# Swaps in a minibinder against a ParB/Sulfiredoxin domain protein

The target is a bacterial ParB/Sulfiredoxin domain-containing protein, and the sequence used may be one domain of it.

Target sequence: MHSIEFDKSIIKGVKLINVEKIITHEEIIEQKADKLIKYIESFNYDDIIISSILCCSKSFVIIDGHHRYFALKKLGYKQIPVTLLDYDSDQIKTDYVEKITKNQIVEYGVAGKLLTPKSTRHVFYSSSSKNWEPIILLSSLFKLKGSKNL

Starting minibinder, 72 residues: QEEEEEELFEELEESIEFPPPKVVKVLKKFMERKGLSMIKAESVIKILRHPRLLKNLSEEEIEKVFEEILGQ

Predicted structure:
């Protein structure tokens, strides 16, 4: 089993964050959001396991996890698991043809503007693979109360 | 080779976002027993990328993997 090694300083924190603090920049895909909501609801009173969303540590703009954010918020969770990233780091980049920059993503989010779904994709540099890896690999798993226990 | 790498990344991303039900069941019991509320990314990758977790492991076998990765 091989670990993924990376610049650990890009992770600024892993914790629950108030849902109101988090800033979106993409519209959600209704079918994906509904599927995730139903999945979480199926646990009723039992605890759920869910991966943290990834946010900029300075602006709280979502880097990855819009659908998890939407689903948890709609279900009434007041705090959401977040991995806070140093979004200014050159170890994190966008990987889409649209050529939207990290600064533009933050500007859109802060301005309340929404990009179309799947308009952004992020990767981070792994020193062990010497390659850019999907940003979701930086997510932690959290155990949260089931939606019926909120 | 390139196609195989993309398939592996897609499987990993899906496993992190939607861990398999058997894995979730065992993980919840393990976390409750250990008093854990969170598993850090470095450990998550080891758990979810492990070849045995992609096969028909028993709950007991999955728990042994968790002890090896998270119990030390």
């Amino acid at each position: 089993m091989h670990s993924i090694e990376f610049d650990k300083s890009i992770i600024k924190g892993v914790k629950l964050i108030n849902v109101e603090k988090i800033i979106t920049h993409e519209e959600i895909i209704e079918q994906k959001a509904d599927k995730l909501i139903k999945y979480i609801e199926s646990f009723n009173y039992d605890d759920i396991i869910i991966s943290s969303i990834l946010c900029c540590s300075k602006s709280f703009v979502i880097i990855d996890g819009h659908h998890r954010y939407f689903a948890l918020k709609k279900l009434g969770y007041k705090q959401i698991p977040v991995t806070l990233l140093d979004y200014d780091s050159d170890q994190i980049k966008t990987d889409y043809v649209e050529k939207i920059t990290k600064n533009q993503i933050v500007e859109y989010g802060v301005a309340g503007k929404l990009l179309t779904p799947k308009s952004t994709r992020h990767v981070f540099y792994s020193s062990s693979s010497k390659n850019w890896e999907p940003i979701i690999l930086l997510s932690s798993l959290f155990k949260l109360k089931g939606s019926k226990n909120l | 080779q390139e196609e195989e790498e993309e398939e592996l990344f897609e499987e990993l991303e899906e496993s992190i976002e939607f861990p398999p039900p058997k894995v979730v069941k065992v993980l919840k019991k393990f976390m409750e027993r250990k008093g854990l509320s969170m598993i850090k990314a470095e450990s998550v990758i080891k758990i979810l990328r492990h070849p045995r977790l992609l096969k028909n492991l028993s709950e007991e076998e999955i728990e042994k993997v968790f002890e090896e990765i998270l119990g030390q």

The site spanned several patches. In the starting model, binder helix 1 lay on target Pro134, Ile136 and Leu137. The following loop and helix 2 covered target Leu36, Tyr39, Phe43, Asp47 and Ile49. A short binder strand paired with the target strand around Leu141, and helix 3 reached toward the target's N-terminus.

Every structure and binding outcome described here was computed, not measured. In each round, a script made one or more swaps in the best design so far, called the parent.

## 1. Glu17→Tyr

The swap Glu17→Tyr came out behind the starting design in the prediction. At the end of helix 1, the glutamate had only grazed target Lys32, Ser51, Arg68 and Ile136. Tyrosine rested against Arg68 and Ile136, but binder Glu13 lost its hold on target Pro134 and Ile136. An acid may suit this basic neighbourhood better than a bulky ring.

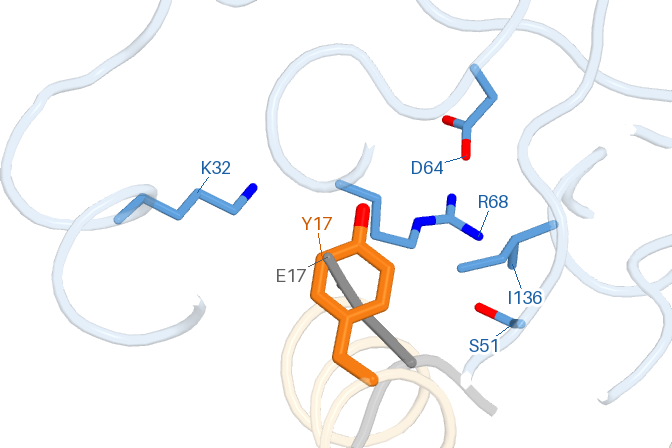
Glu17→Tyr, with the old side chain in gray, the new one in orange and target residues, including Lys32, Arg68 and Ile136, in blue. Throughout, dashed lines are the polar contacts of just the one model drawn; some don't hold up in repeat predictions, and the text doesn't count them.

## 2. Ile39→Pro + Val44→Ala

Ile39→Pro + Val44→Ala ranked lower than the parent. Ile39, in the binder's strand, had made a backbone hydrogen bond with target Leu141, which proline hardly reached. In helix 3, Ala44 kept target Ser140 but lost Leu141, and the binder shifted. Proline has no amide hydrogen and plausibly disrupted strand pairing, although neither swap was tested alone.

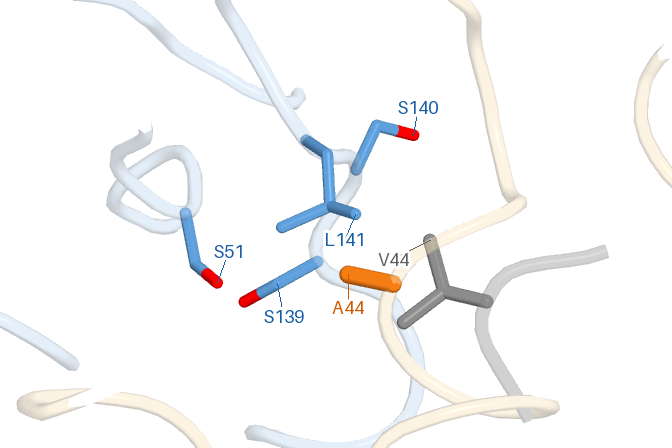
Val44→Ala beside target Ser51, Ser139, Ser140 and Leu141.

## 3. Glu42→Ala

With Glu42→Ala, the binder was predicted to bind much more weakly. This helix 3 glutamate had lain against target Phe6 and Lys8, whereas alanine found no lasting partner. Farther away, binder Ile16 lost target Leu137. The long acidic side chain may have helped seat the whole binder.

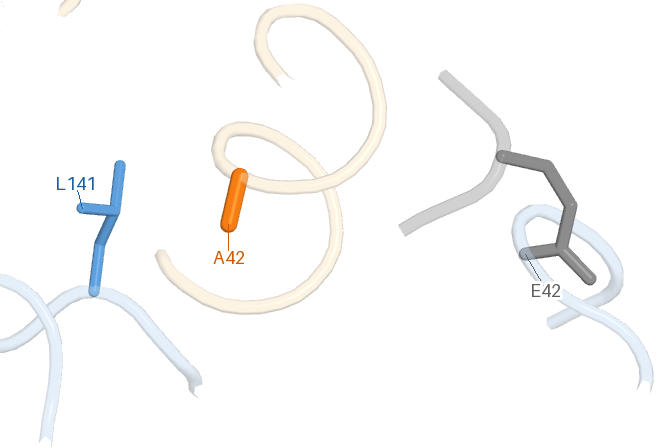
Glu42→Ala near target Leu141, with the old binder superimposed on the new pose.

## 4. Val24→Ala

Val24→Ala came out ahead in the prediction and became the parent. In helix 2, valine had touched target Phe43 and Ile49, and alanine kept only Phe43. Meanwhile binder Phe18, Pro19 and Lys28 gained contacts with target Lys35, Tyr39 and Phe43, respectively. The smaller side chain probably let the loop and helix settle against the target helix.

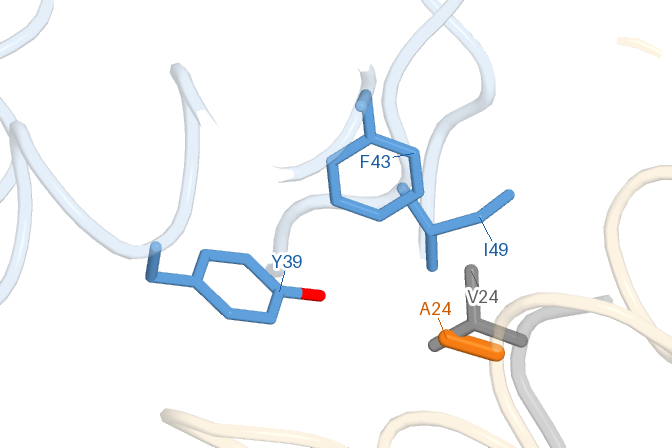
Val24→Ala among target Tyr39, Phe43 and Ile49.

## 5. Lys40→Pro + Arg49→Leu

The pair Lys40→Pro + Arg49→Leu ranked about level with the parent and was not kept. Strand position 40 only brushed target Ser140 with either side chain. In helix 3, position 49 traded target His2 for Ile4, a reasonable partner for leucine. New helix 3 packing on target Phe6 may have offset losses at target Tyr39 and Phe43.

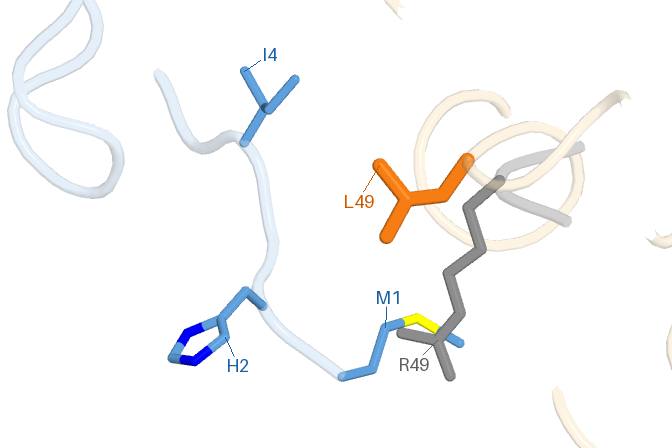
Arg49→Leu with target Met1, His2 and Ile4.

## 6. Leu12→Ile

Leu12→Ile was expected to hurt binding and was dropped. Leucine in helix 1 had rested on target Leu137, while isoleucine, which branches closer to the backbone, made no stable contact in this model. Binder Glu17 gained backbone hydrogen bonding to target Ser51, but contacts with target Lys35, Tyr39 and Phe43 were lost, suggesting a less favorable seating.

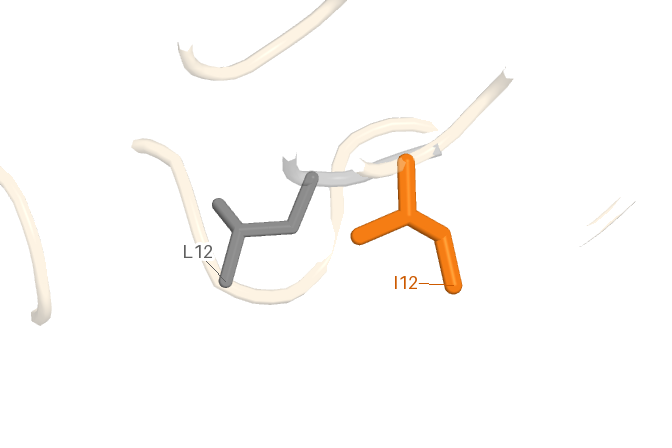
Leu12→Ile, with the old binder overlaid on the new pose and no target residue near enough to draw.

## 7. Ala24→Leu

The prediction put Ala24→Leu behind the parent. Leucine reached target Ile49 as well as Phe43, as valine once had, but binder Pro19 came off target Tyr39 and binder Ile16 lost its backbone hydrogen bond to target Ser51. Alanine had now outranked both larger residues, which suggests that bulk here holds the neighbouring loop away.

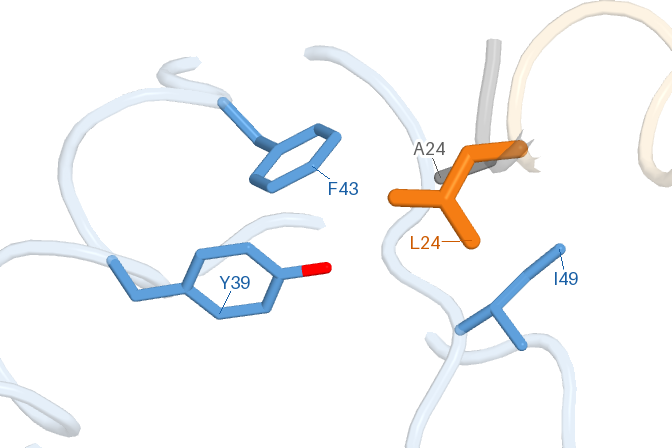
Ala24→Leu facing target Tyr39, Phe43 and Ile49.

## 8. Phe9→Ala + Ala41→Pro

Phe9→Ala + Ala41→Pro made little predicted difference, so the parent stayed. Removing the helix 1 ring ended its contact with target Met1. At the start of helix 3, where proline is often tolerated, position 41 exchanged a backbone hydrogen bond to target Ser140 for broader packing across target Ile11 and Leu138 through Ser140. The swaps may have been neutral individually or may have cancelled.

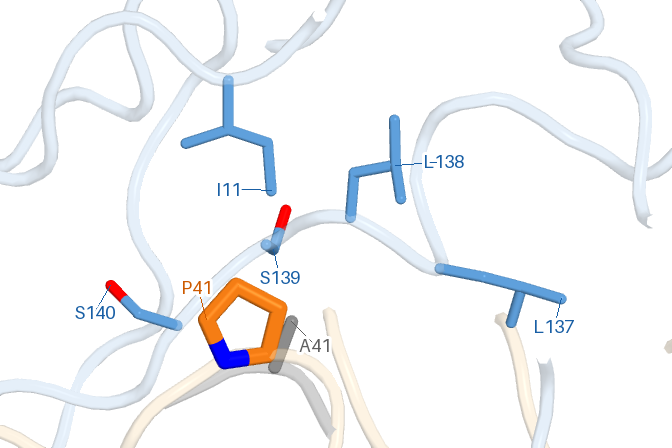
Ala41→Pro with target Ile11 and Leu137 through Ser140.

## 9. Phe9→Tyr + Ile16→Asp

The ranking hardly moved with Phe9→Tyr + Ile16→Asp, and neither was retained. In helix 1, Asp16 kept the backbone hydrogen bond to target Ser51 and the contact with Ile136, but lost Leu137. Tyr9 lay on target Tyr39 instead of Met1, and the binder's N-terminal residues met target Lys38, Phe43 and Asp46. This rearrangement may have compensated for the lost hydrophobic packing.

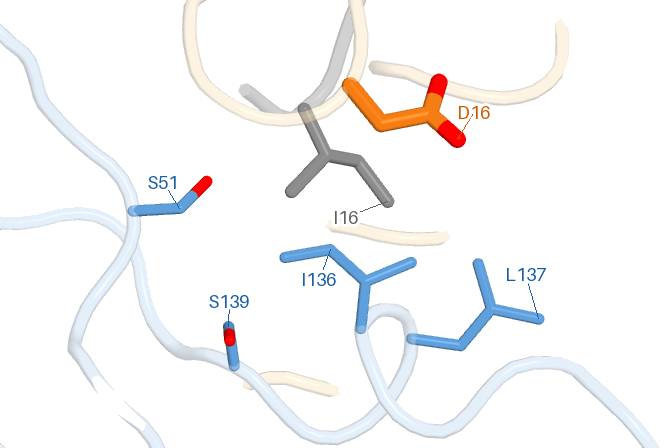
Ile16→Asp near target Ser51, Ile136, Leu137 and Ser139.

## 10. Ile16→Leu + Phe18→Leu

Ile16→Leu + Phe18→Leu was predicted to bind about as tightly as the parent, which remained in place. Leu16 reproduced isoleucine's contacts with target Ser51, Ile136 and Leu137. In the loop, Leu18 held target Leu36 and Tyr39 but gave up Lys35. An aromatic ring therefore seemed dispensable at position 18.

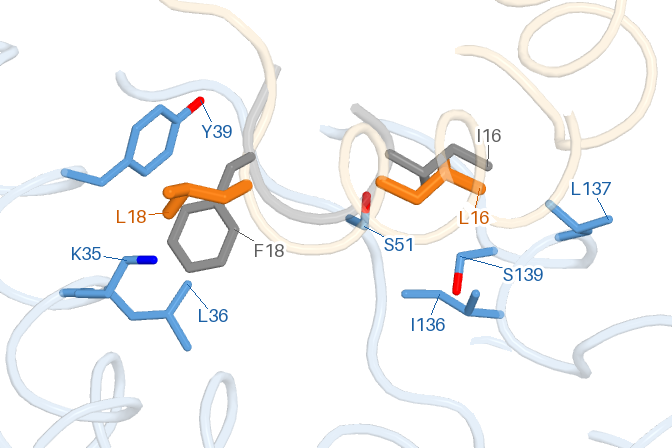
Ile16→Leu + Phe18→Leu with target residues including Lys35, Leu36, Tyr39, Ile136 and Leu137.

## 11. Lys40→Pro

Tried alone, Lys40→Pro roughly tied with the parent and was set aside. Lysine had skimmed target Ser140, and proline only skimmed Ser139 and Ser140. Binder Ala41 lost its hydrogen bond to target Ser140, while binder Glu6 gained a salt bridge with target Arg121. As in round 5, the lysine side chain appeared to contribute little.

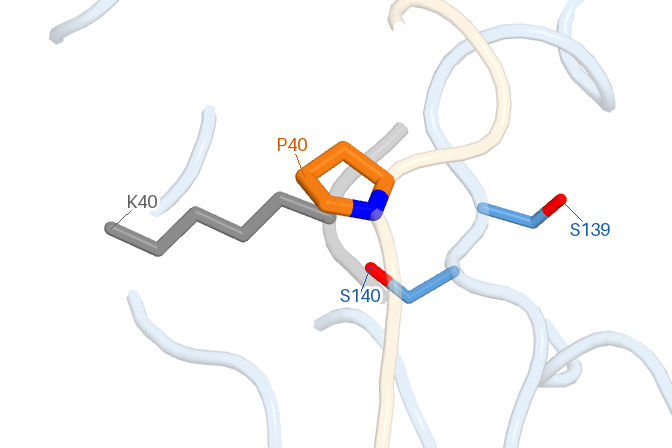
Lys40→Pro next to target Ser139 and Ser140.

## 12. Val44→Thr

Val44→Thr was expected neither to help nor to hurt, and the parent was unchanged. Valine had touched target Ser140 and Leu141, and threonine kept Leu141. The two residues have nearly the same branched shape, which probably explains why this parent tolerated the added hydroxyl.

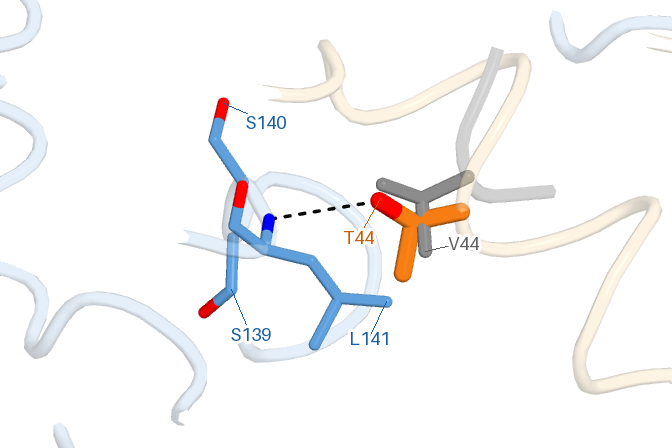
Val44→Thr alongside target Ser139, Ser140 and Leu141.

## 13. Ile16→Leu + Lys28→Thr

Weaker binding was predicted for Ile16→Leu + Lys28→Thr. Leu16 again preserved the contacts of isoleucine. Lys28 in helix 2 had stretched along target Phe43, Asp47, Ile49 and Lys143, forming a salt bridge with Asp46 and a hydrogen bond to the Asp47 backbone. The short, uncharged threonine scarcely reached this patch. That loss is a plausible explanation, though the round did not separate the swaps.

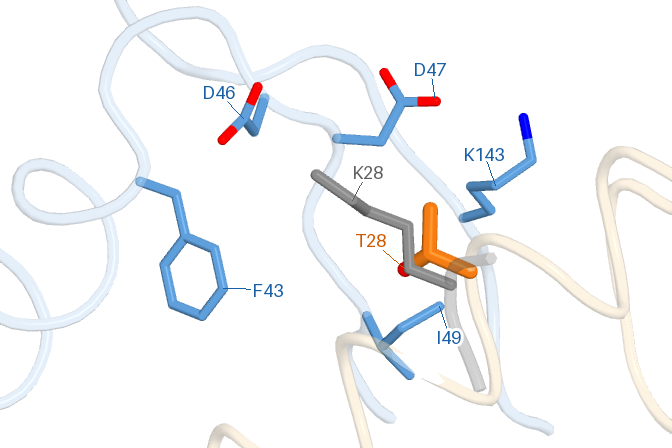
Lys28→Thr with target Phe43, Asp46, Asp47, Ile49 and Lys143.

## 14. Leu12→Ile + Phe18→Glu

Leu12→Ile + Phe18→Glu ranked higher, and both swaps passed into the new parent. This time Ile12 kept leucine's contact with target Leu137 and added Pro134. Glu18 stayed against target Lys35 and Tyr39, while binder Glu17 took over the contact with target Leu36. Binder Glu6 also formed a salt bridge with target Arg121.

Because Leu12→Ile alone had ranked lower on the same parent, Glu18 made the difference in the presence of Ile12, though it was never tried by itself. Its negative charge may suit the nearby target Lys35.

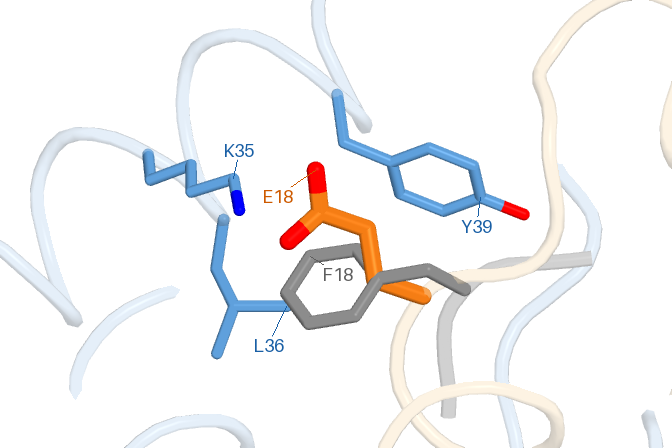
Phe18→Glu beside target Lys35, Leu36 and Tyr39.

## 15. Val44→Thr + Arg49→Leu

Val44→Thr + Arg49→Leu fell far behind the new parent in the prediction. Beforehand, Val44 had only grazed target Leu141 and Arg49 had no consistent partner. Afterward, the binder could not be placed reliably. Both swaps had been tolerated in separate rounds on the previous parent, and the contacts do not explain the difference.

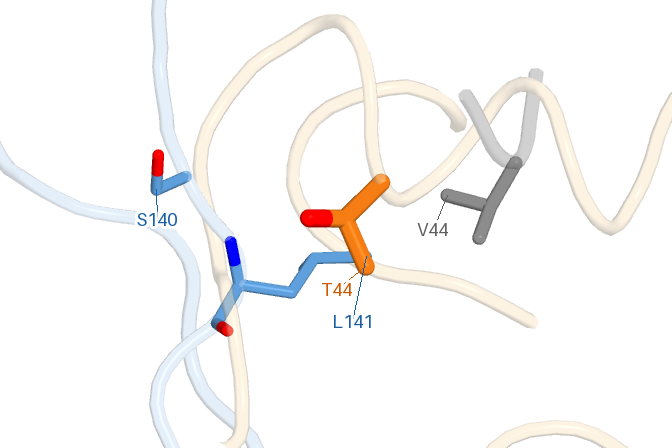
Val44→Thr near target Ser140 and Leu141, with the variant overlaid on the parent's pose.

## 16. Pro19→Gly

Pro19→Gly was expected to hurt binding badly. The loop proline had rested against target Tyr39, and the glycine variant had no dependable binding position. Proline restricts the backbone, whereas glycine frees it and offers no side chain, so the swap probably cost both a packing surface and the loop's shape.

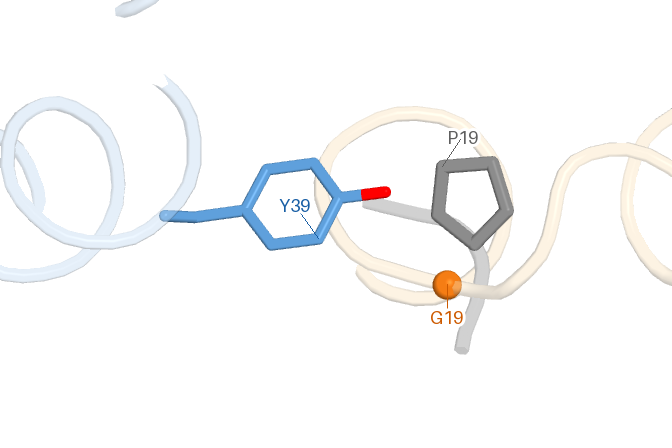
Pro19→Gly with target Tyr39.

## 17. Arg49→Leu

By itself, Arg49→Leu ranked far lower than the parent. Although the arginine had no persistent target contact, its replacement left the binder's placement uncertain. This swap was thus enough to produce a drop like that of round 15. The interface contacts offer no reason, and the level result in round 5 suggests that the effect depends on the rest of the sequence.

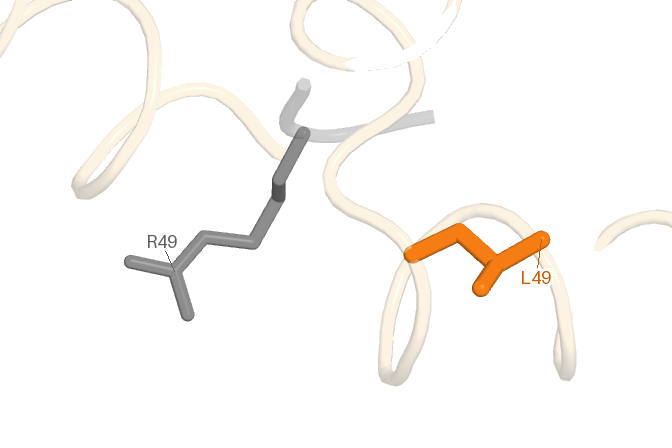
Arg49→Leu, with the variant superimposed on the parent's pose and no target residue close enough to show.

## 18. Leu8→Arg + Ile16→Leu

Leu8→Arg + Ile16→Leu came out about even in the prediction and was not carried forward. In helix 1, Leu8 had made no regular contact, while arginine formed a salt bridge with target Glu133. Leu16 kept target Ile136 and Leu137 and added a backbone hydrogen bond to Ser51. Polar contacts compete with water, which may be why these brought no clear gain.

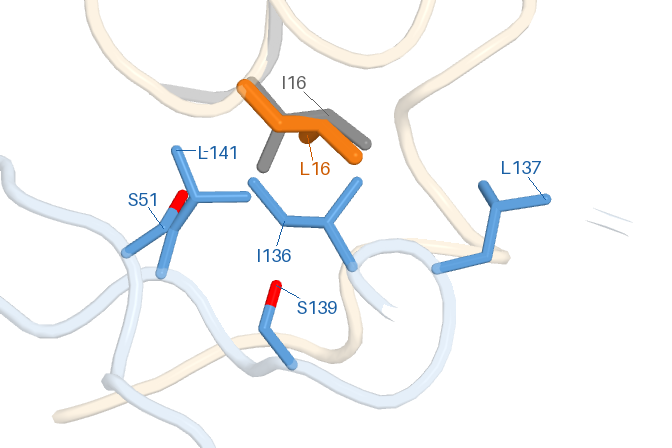
Ile16→Leu among target residues including Ser51, Ile136 and Leu137.

## 19. Leu36→Phe + Glu42→Tyr

The design with Leu36→Phe + Glu42→Tyr was predicted to bind far more weakly. Leu36, in the loop before the strand, had lightly touched target Lys143, and Glu42 had lain against target Leu137. With both rings introduced, no trustworthy arrangement of the complex emerged. The result fits the sensitivity of position 42 in round 3, but Phe36 could also have been responsible.

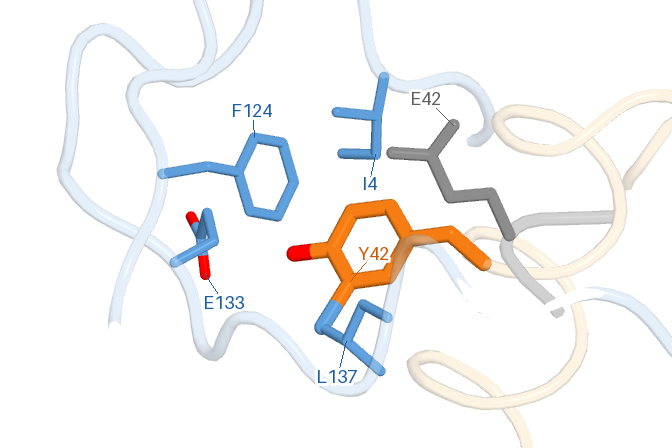
Glu42→Tyr with target Ile4, Phe124, Glu133 and Leu137.

## The final design and what the target wants

The best design was that of round 14, which carried Leu12→Ile + Phe18→Glu + Val24→Ala. It ranked higher than the start, and its interface was predicted with confidence.

Final sequence: QEEEEEELFEEIEESIEEPPPKVAKVLKKFMERKGLSMIKAESVIKILRHPRLLKNLSEEEIEKVFEEILGQ

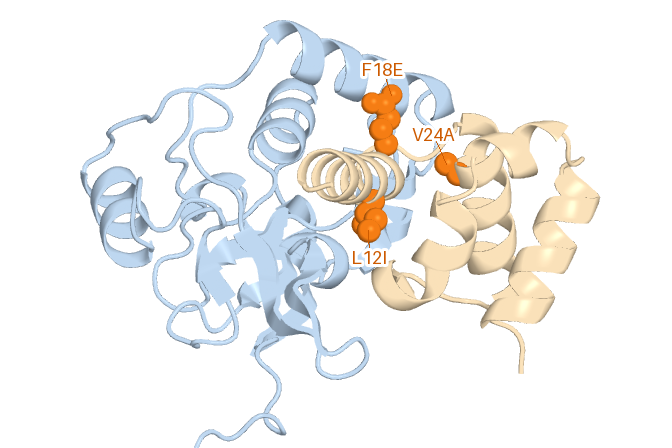
The final complex, with the target in pale blue, the binder in pale orange and side chains that differ from the start as orange spheres.

The predictions favor a binder whose helix 1 covers target Pro134, Ile136 and Leu137, here through Phe9, Ile12, Glu13 and Ile16. Positions 9 and 16 tolerated several side chains in paired swaps. Next come acids facing basic target residues: binder Glu17 formed salt bridges with target Lys32 and Arg68 in the final model, and binder Glu18, favored together with Ile12, lay by target Lys35.

Against target Tyr39, the models prefer a rigid proline at binder position 19 and a small alanine at 24. They also support a long, positive side chain at 28 to reach target Asp46 and Asp47, a backbone at 37 and 39 able to pair with target Lys143 and Leu141, and glutamate at 42.

The predictions argue against tyrosine at binder position 17, glycine at 19, bulk at 24 and alanine at 42. Threonine at 28 and proline at 39 also look unfavorable, on the weaker evidence of paired swaps. Arg49 is best kept in the final design despite its lack of steady contact, since a swap tolerated on one parent can rank far lower on another.